Mutational analysis of an antibody Fv against a Bordetella DUF1488 protein

The target was a DUF1488 family protein from Bordetella, or possibly one domain of it. Its site consisted mainly of strands and adjoining loops.

Target sequence: MFDETARFSPNPKGVAFAFDDRGGDPCVGWVSVDALAELMGKDLSQSEALAAYEKHFCRIHAIVERKISVSQGSRVFVEDLFGA

Starting Fv: VH: EVQLQESGPSLVKPSQTLSLTCSVTGDSITSGQWSWIRKFPGNKLEYMGYIDSGGDTFYHPSLKSRISITRDTSKNQYYLQLNSVTTEDTATYYCARISKNYWGQGTSVTVSS VL: DIVLTQSPATLSVTPGDSVSLSCRASQSVSKRLHWYQQKSHESPRLLIKYASESLSGIPSRFSGSGSGTDFTLSINSVETEDFGMYFCQQLFGIPLTFGGGTKLEIK

Backbone model:
């Protein structure tokens, strides 16, 4: 899934992206480079992190939606890949 | 009825830290996203950032090195801290729950020596 | 940064007129654009979300249209309470940005 909103975000290293919560709030999600590296099975450069985000778009957004629904925020870390 | 009220100093000296409080009644600050927006002289708006239901924050990238948004859920308050202010931070500051159209009245802050 | 250019900067009208306010984005923002109103001595309020979606408590005379780069806020039969500033905001790109505003004033 191509997402033109996605940007590499340093300190901490991750990919930030805009999403719609359907209610009208400004919504920005974020997934750590470490989480993306876990999904890809290797260390990632900045451009590779953006590509990994796009490759795993649906999973990352599903995690964000679940976390928001239970008031756990909108940031995706390595531990969120193994949640439930 | 939901009410938001900004409080804090109206005058801050350059290089100091601007600290504002948004006091919320009638709804819980853990129920969604709570924002800070400012309006500069000349009617220019800037979206500064938010704190979400889980306590995660988003900040305008140009402010990221100087801004902190925090909360105290037991007091149902959330806070803006802006470090190292300059005269360019002079603005009216609003707290808001945008999707529900809950807004504070705004608080005018002047940064001046 | 995505720049939003609002035109005209000032629009002078008589109550009862129907008007359109323009917001143009420097790149596509899809439908991720909001419209806000701010009357004198009041806080801003959200009028239209996602280019065209209405909100509870907002008069039906306000409507929005557009997608991509060109967006319009329409006010059908302006009322005296409508005078003030109107801003668009894009929620597509980071940083989230506002337009410079259009002032709606009495002729």
């Amino acid at each position: 899934m191509f997402d033109e909103t996605a940007r590499f975000s340093p300190n901490p290293k991750g990919v930030a992206f805009a999403f719609d919560d359907r209610g009208g709030d400004p919504c920005v999600g974020w997934v750590s480079v470490d989480a993306l590296a876990e999904l890809m099975g290797k260390d990632l450069s900045q451009s590779e992190a953006l590509a990994a985000y796009e490759k795993h778009f649906c999973r990352i957004h599903a995690i964000v939606e679940r976390k928001i629904s239970v008031s756990q925020g909108s940031r995706v870390f390595v531990e969120d890949l193994f949640g439930a | 009825e939901v009410q938001l009220q900004e409080s804090g100093p109206s005058l801050v000296k350059p290089s100091q830290t601007l600290s504002l409080t948004c006091s919320v009644t009638g709804d819980s600050i853990t129920s969604g996203q709570w924002s800070w927006i400012r309006k500069f002289p000349g009617n220019k708006l800037e979206y500064m950032g938010y704190i979400d239901s889980g306590g995660d924050t988003f900040y305008h990238p140009s402010l990221k090195s100087r801004i902190s948004i925090t909360r105290d859920t037991s007091k149902n308050q959330y806070y803006l801290q802006l470090n190292s202010v300059t005269t360019e931070d002079t603005a009216t500051y609003y707290c808001a729950r945008i999707s529900k159209n809950y807004w504070g009245q705004g608080t005018s802050v002047t940064v001046s020596s | 940064d995505i720049v939003l250019t609002q035109s005209p900067a000032t629009l002078s009208v008589t109550p009862g007129d129907s008007v359109s306010l323009s917001c143009r984005a420097s790149q596509s923002v899809s439908k991720r654009l909001h419209w806000y109103q701010q009357k004198s001595h009041e806080s801003p309020r959200l009028l239209i979300k996602y280019a065209s979606e209405s909100l509870s408590g907002i008069p039906s005379r306000f409507s929005g249209s557009g997608s991509g780069t060109d967006f319009t806020l329409s006010i059908n039969s302006v009322e005296t309470e409508d005078f003030g500033m109107y801003f668009c905001q894009q929620l597509f790109g980071i940083p989230l940005t506002f337009g410079g505003g259009t002032k709606l004033e009495i002729k």

All structures were computed, and every effect on binding was judged from a structure predictor's assessment of the interface rather than measured. Numbering is sequential along each chain. Binder residues are labelled VH or VL, and unlabelled residues belong to the target.

At the start, VH Y47, VH I98, VL L91 and VL L96 surrounded target P26, while VH Y50 and VH F58 covered C27 and V28. VL R32 and VH R97 formed salt bridges with D20 and D25, respectively, and CDR-H2 met the loop from S71 to R75.

Round 1 introduced VH Q33->Y, and predicted binding was stronger. The CDR-H1 glutamine had rested against D25 and hydrogen-bonded to the P26 backbone. Tyrosine gave up that bond but lay against both D25 and C27, suggesting that a broad ring covered this strand better. The variant became the running best.

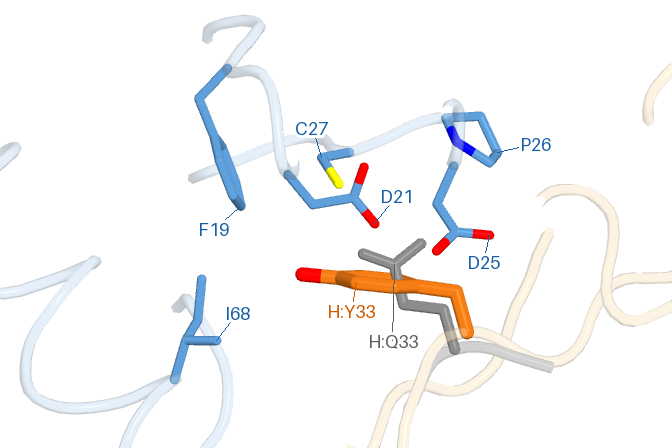
VH Q33->Y near target D21, D25, P26 and C27, with the old side chain gray, the new one orange and target residues blue. Dashes in these pictures mark polar contacts in a single prediction; the text follows the consensus of the predictions, so the two can differ.

Round 2 combined VL L91->V + VL F92->Y + VL P95->H + VL L96->W. Predicted affinity rose, and all four CDR-L3 mutations were kept. VL W96 reached C27 as well as P26, and VL Y92 added a hydrogen bond to E4 that phenylalanine could not offer. VL V91 stayed on P26, while VL H95, like the proline, had no stable contact. The larger ring and new hydroxyl were plausible contributors, but neither was tested alone.

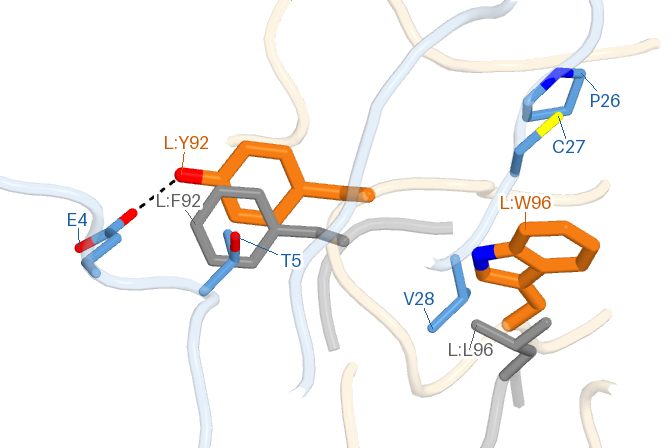
VL F92->Y + VL L96->W with target E4, T5, P26, C27 and V28.

In round 3, VL G93->Y + VL W96->F was predicted to bind worse and was discarded. VL Y93 only grazed E4, much as glycine had grazed T5 and A18. VL F96 kept P26 but exchanged C27 for V28, and VH Y33 lost a hydrogen bond to D21 acquired in round 2. The smaller ring may have seated the strand differently.

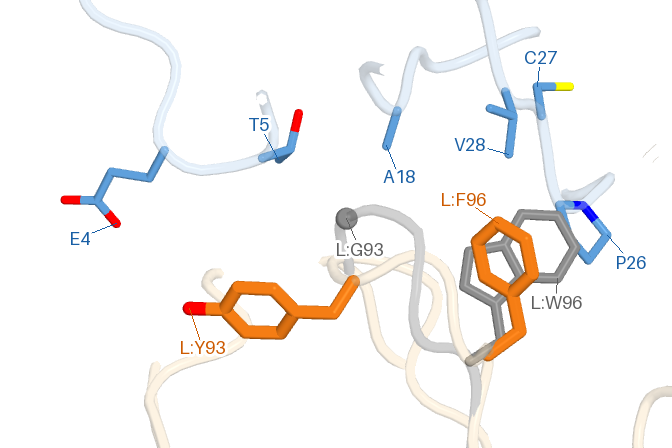
VL G93->Y + VL W96->F with target E4, T5, A18 and P26 to V28.

Round 4 tested VH R97->N + VL I94->L, and the modelled interaction became stronger. VL L94 kept the isoleucine's contacts with R7 and V28 and also lay along A16, F17 and A18, so its different branching apparently suited this largely nonpolar surface. In CDR-H3, VH R97 had by then only brushed D25, leaving little to lose when asparagine made no lasting contact. Both mutations were carried forward.

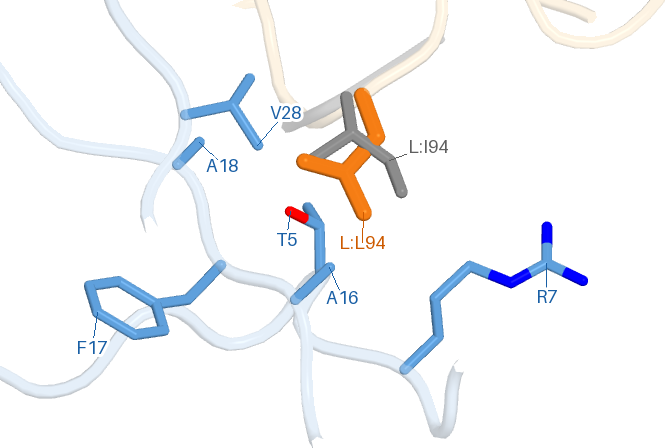
VL I94->L with target R7, A16, F17, A18 and V28.

With VH Y50->P + VL Y92->R in round 5, predicted binding was essentially unchanged. Proline removed the CDR-H2 tyrosine's contact with C27 and its hydrogen bond to the V28 backbone, while VL R92 only skimmed E4 and T5. VH Y33 left D21 and took over the bond to V28, which may have compensated. The running best stayed as it was.

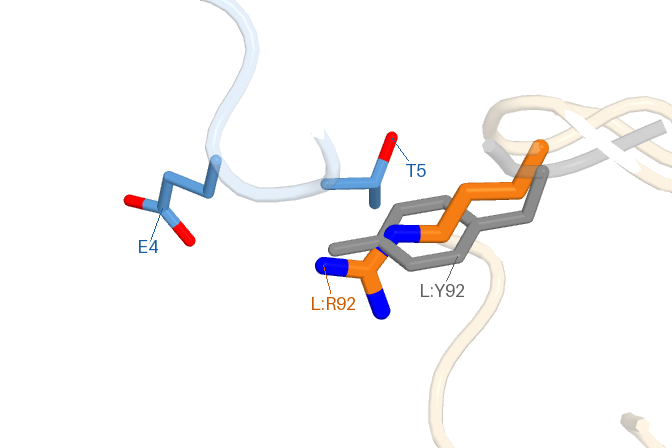
VL Y92->R beside target E4 and T5.

Round 6 brought VH F58->Y + VL E53->I + VL G93->N + VL W96->Y. Predicted affinity fell sharply, and the set was dropped. VH F58 had covered V28 and VL W96 had covered P26 and C27, whereas the other two positions made little or no contact. Hydroxyl groups may be unwelcome on that nonpolar patch, but the variant could not be placed reliably enough to tell.

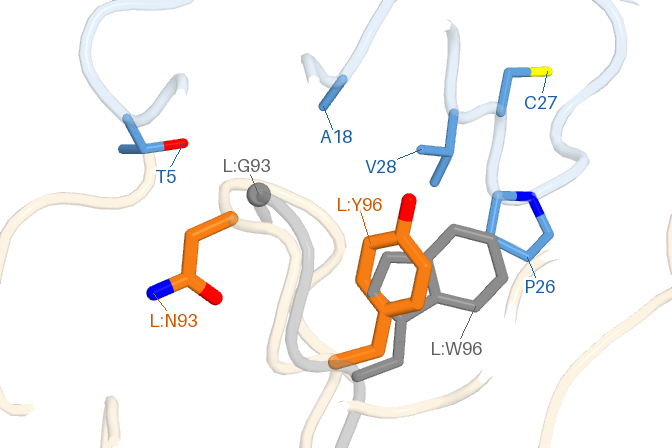
VL G93->N + VL W96->Y with target T5, A18 and P26 to V28.

In round 7, VH D52->R + VL R32->K + VL Y50->Q + VL L94->A made predicted binding much weaker. VH D52 had hydrogen-bonded to S74, VL R32 and VL Y50 had both engaged D20, and VL L94 had spanned the strand surface. No dependable complex emerged, so the charge reversal could not be separated from the other changes. None was retained.

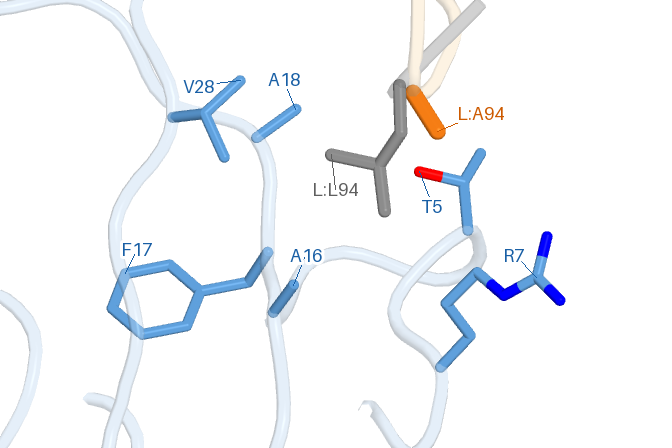
VL L94->A, laid onto the earlier design's pose, with target R7, A16 to A18 and V28.

Round 8 paired VH D56->N + VL W96->I. The modelled interaction weakened greatly, and the pair was rejected. In CDR-H2, VH D56 had formed a salt bridge with R75, which neutral asparagine cannot do, and isoleucine offers less surface than tryptophan to P26 and C27. Either could have mattered, although the variant's binding geometry was uncertain.

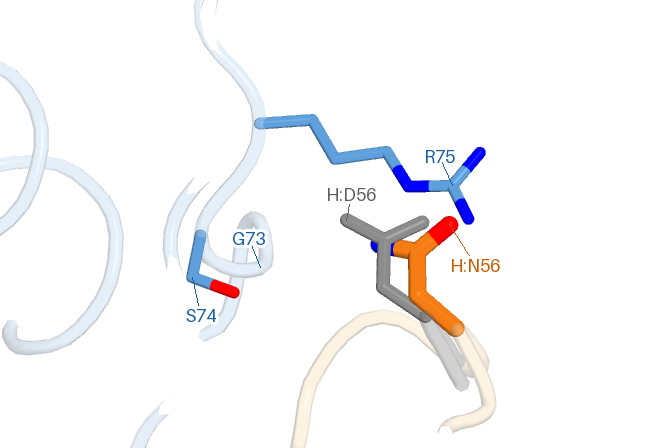
VH D56->N beside target G73, S74 and R75.

The round 9 variant, VL Y50->L + VL E53->T, was predicted to bind better and became the running best. The CDR-L2 tyrosine's hydrogen bonds to D20 and the G24 backbone disappeared, and leucine only brushed G24 and P26. Neither residue at VL position 53 held a target contact. However, framework VL K49 gained a salt bridge with D25, and VH D52 reached the helix residue I68. Removing a bulky ring and a negative charge may have helped the lysine approach this acidic edge.

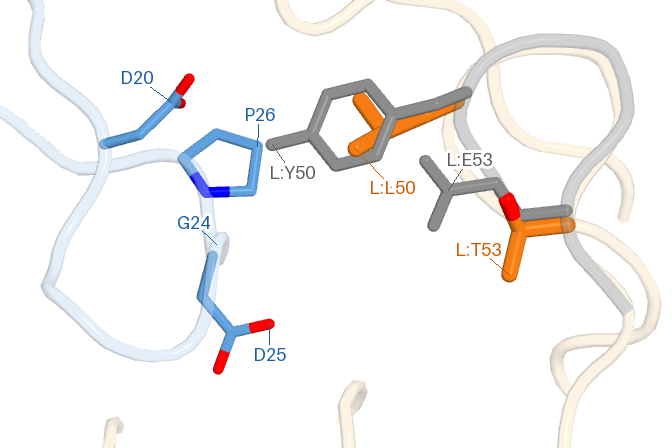
VL Y50->L + VL E53->T with target D20, G24, D25 and P26.

Round 10 tried VH Y33->S + VL H95->D, which left predicted affinity about level and was not adopted. Serine lost the tyrosine's contacts with D21 and C27, and aspartate lost the histidine's marginal contact with R7. The contacts did not explain why these losses cost so little, given round 1.

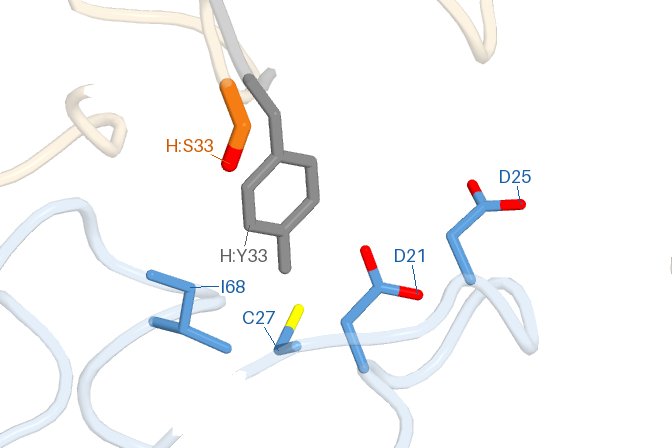
VH Y33->S with target D21, D25, C27 and I68.

After VH Y33->V + VH Y50->G + VH S99->Y + VL L94->Y in round 11, predicted binding was far weaker. VH Y99 settled against D25 and P26, and VL Y94 hydrogen-bonded to R7 while losing A18. However, VH V33 and VH G50 abandoned the tyrosines' contacts with D21, C27 and V28. Each tyrosine had been dispensable in an earlier variant, so losing both may have left nothing to compensate. The running best was unchanged.

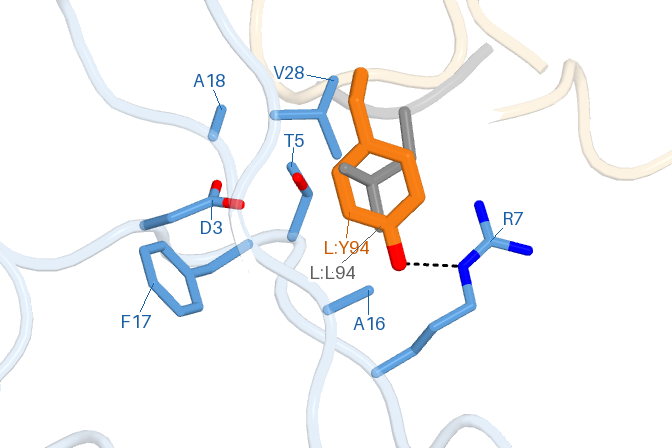
VL L94->Y with target R7, A16 to A18 and V28.

Round 12 applied VH N97->R + VL L50->Y + VL Y92->H + VL L94->A. Predicted affinity dropped steeply, and the variant was set aside. The two reversions restored polar bonds to D25, D20 and G24, but the salt bridges of VL K49 and VH D56 disappeared. VL H92 lost the hydrogen bond to E4, and VL A94 retained only V28. The recovered bonds apparently could not offset these losses.

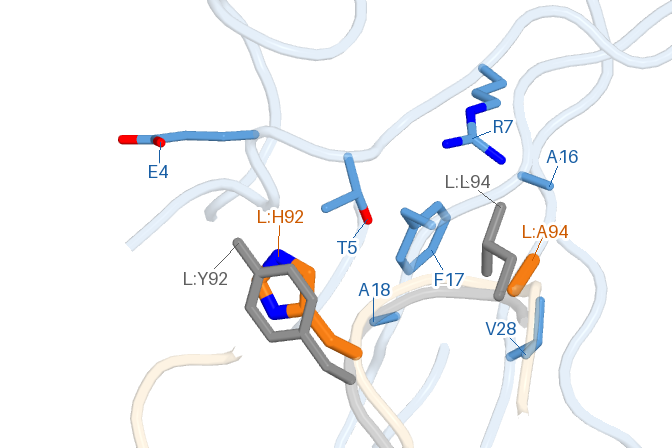
VL Y92->H + VL L94->A with target E4, T5, R7, A16 to A18 and V28.

In round 13, VH G54->S + VL W96->F was predicted to bind much worse and was not kept. VH S54, like glycine, barely reached the stretch from S71 to G73. VL F96 touched A18 and V28 as well as P26, but the binder shifted, breaking the hydrogen bonds from VH T30 to S71 and from VH Y33 to D21. The latter had also broken in round 3, pointing to the shared phenylalanine without isolating it.

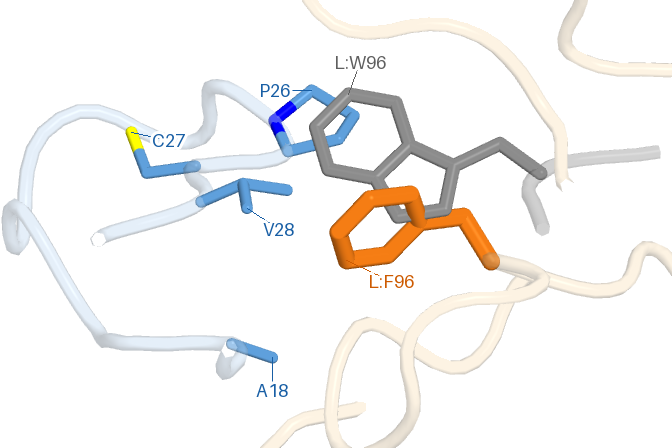
VL W96->F with target A18, P26, C27 and V28.

Round 14 combined VH Y33->Q + VH D56->S + VL L94->I + VL W96->L, and the modelled interaction became far weaker. Three mutations restored starting residues at positions that now contacted D21, P26 and the A16 strand, while serine removed the charge paired with R75. The new contacts could not be assigned with confidence, and the variant was discarded.

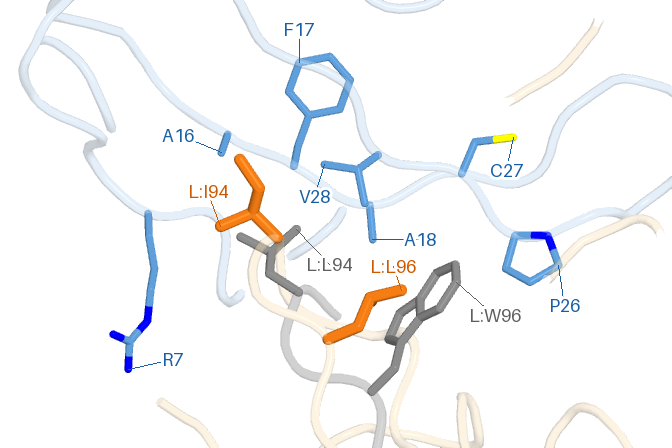
VL L94->I + VL W96->L with target R7, A16 to A18 and P26 to V28.

With VH G54->L + VH F58->V + VH S99->K + VL K49->R in round 15, predicted affinity fell substantially. VH L54 pressed against S71, Q72 and G73, but VH T30 and VH D52 lost their hydrogen bonds to that loop, suggesting that the added bulk displaced it. VH V58 still touched V28. VH K99 took over the D25 salt bridge, while VL R49 bonded to the G24 backbone. These mutations were not carried forward.

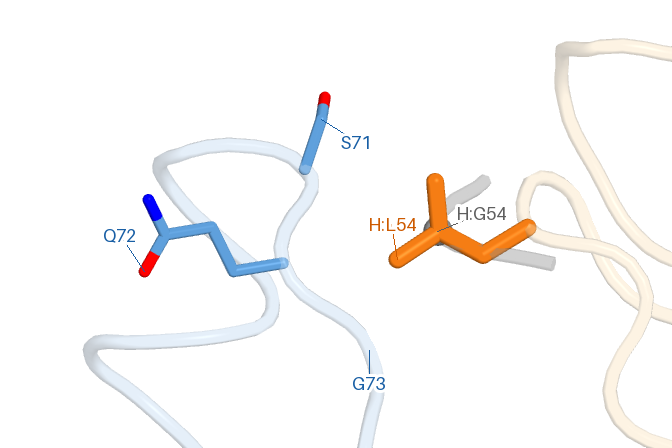
VH G54->L beside target S71, Q72 and G73.

Round 16 tested VH D56->A + VL R32->M. Predicted binding was much weaker, and the running best stood. The mutations removed the charges that had paired CDR-H2 with R75 and CDR-L1 with D20. No reliable arrangement was obtained, but the result suggested that at least one of these salt bridges was important.

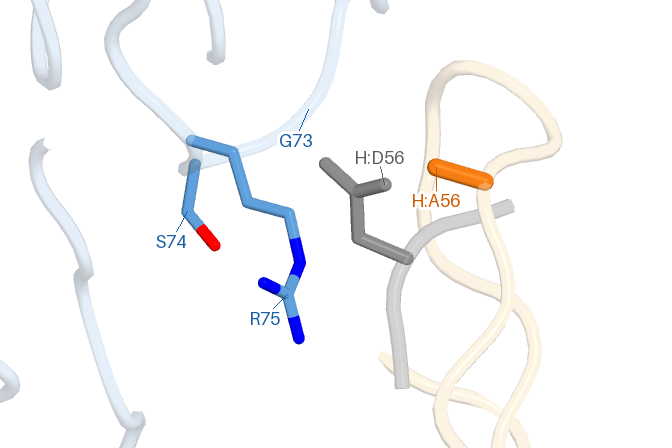
VH D56->A beside target G73, S74 and R75.

The best design overall came from round 9 and carried VH Q33->Y + VH R97->N + VL Y50->L + VL E53->T + VL L91->V + VL F92->Y + VL I94->L + VL P95->H + VL L96->W. Its interface was modelled with confidence, and it was predicted to bind far better than the starting Fv.

Final Fv: VH: EVQLQESGPSLVKPSQTLSLTCSVTGDSITSGYWSWIRKFPGNKLEYMGYIDSGGDTFYHPSLKSRISITRDTSKNQYYLQLNSVTTEDTATYYCANISKNYWGQGTSVTVSS VL: DIVLTQSPATLSVTPGDSVSLSCRASQSVSKRLHWYQQKSHESPRLLIKLASTSLSGIPSRFSGSGSGTDFTLSINSVETEDFGMYFCQQVYGLHWTFGGGTKLEIK

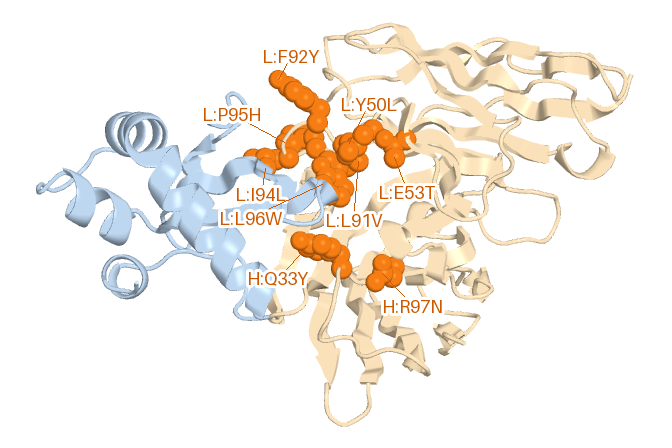
The final complex, with the target pale blue, the binder pale orange and side chains that differ from the start as orange spheres.

Overall, the predictions favored a nonpolar core flanked by complementary charges. In the core, VL W96 and VL V91 met P26, VL L94 covered A16 to A18 and V28, and VH F58 also rested on V28. The tyrosines VH Y33, VH Y50 and VL Y92 combined packing with hydrogen bonds. Around them, the preferred design placed basic VL R32 and VL K49 against D20 and D25, acidic VH D56 against R75, and VH D52 within hydrogen-bonding reach of S74.

The predictions disfavored variants that replaced VL W96 with a smaller residue, shortened VL L94 to alanine, neutralized VH D56, enlarged VH G54 or removed VH Y33 and VH Y50 together. Because all of these changes came with other mutations, the individual preferences remained inferences. New contacts tended not to raise predicted affinity when they came at the expense of the core packing or the hydrogen bonds to S71 and S74.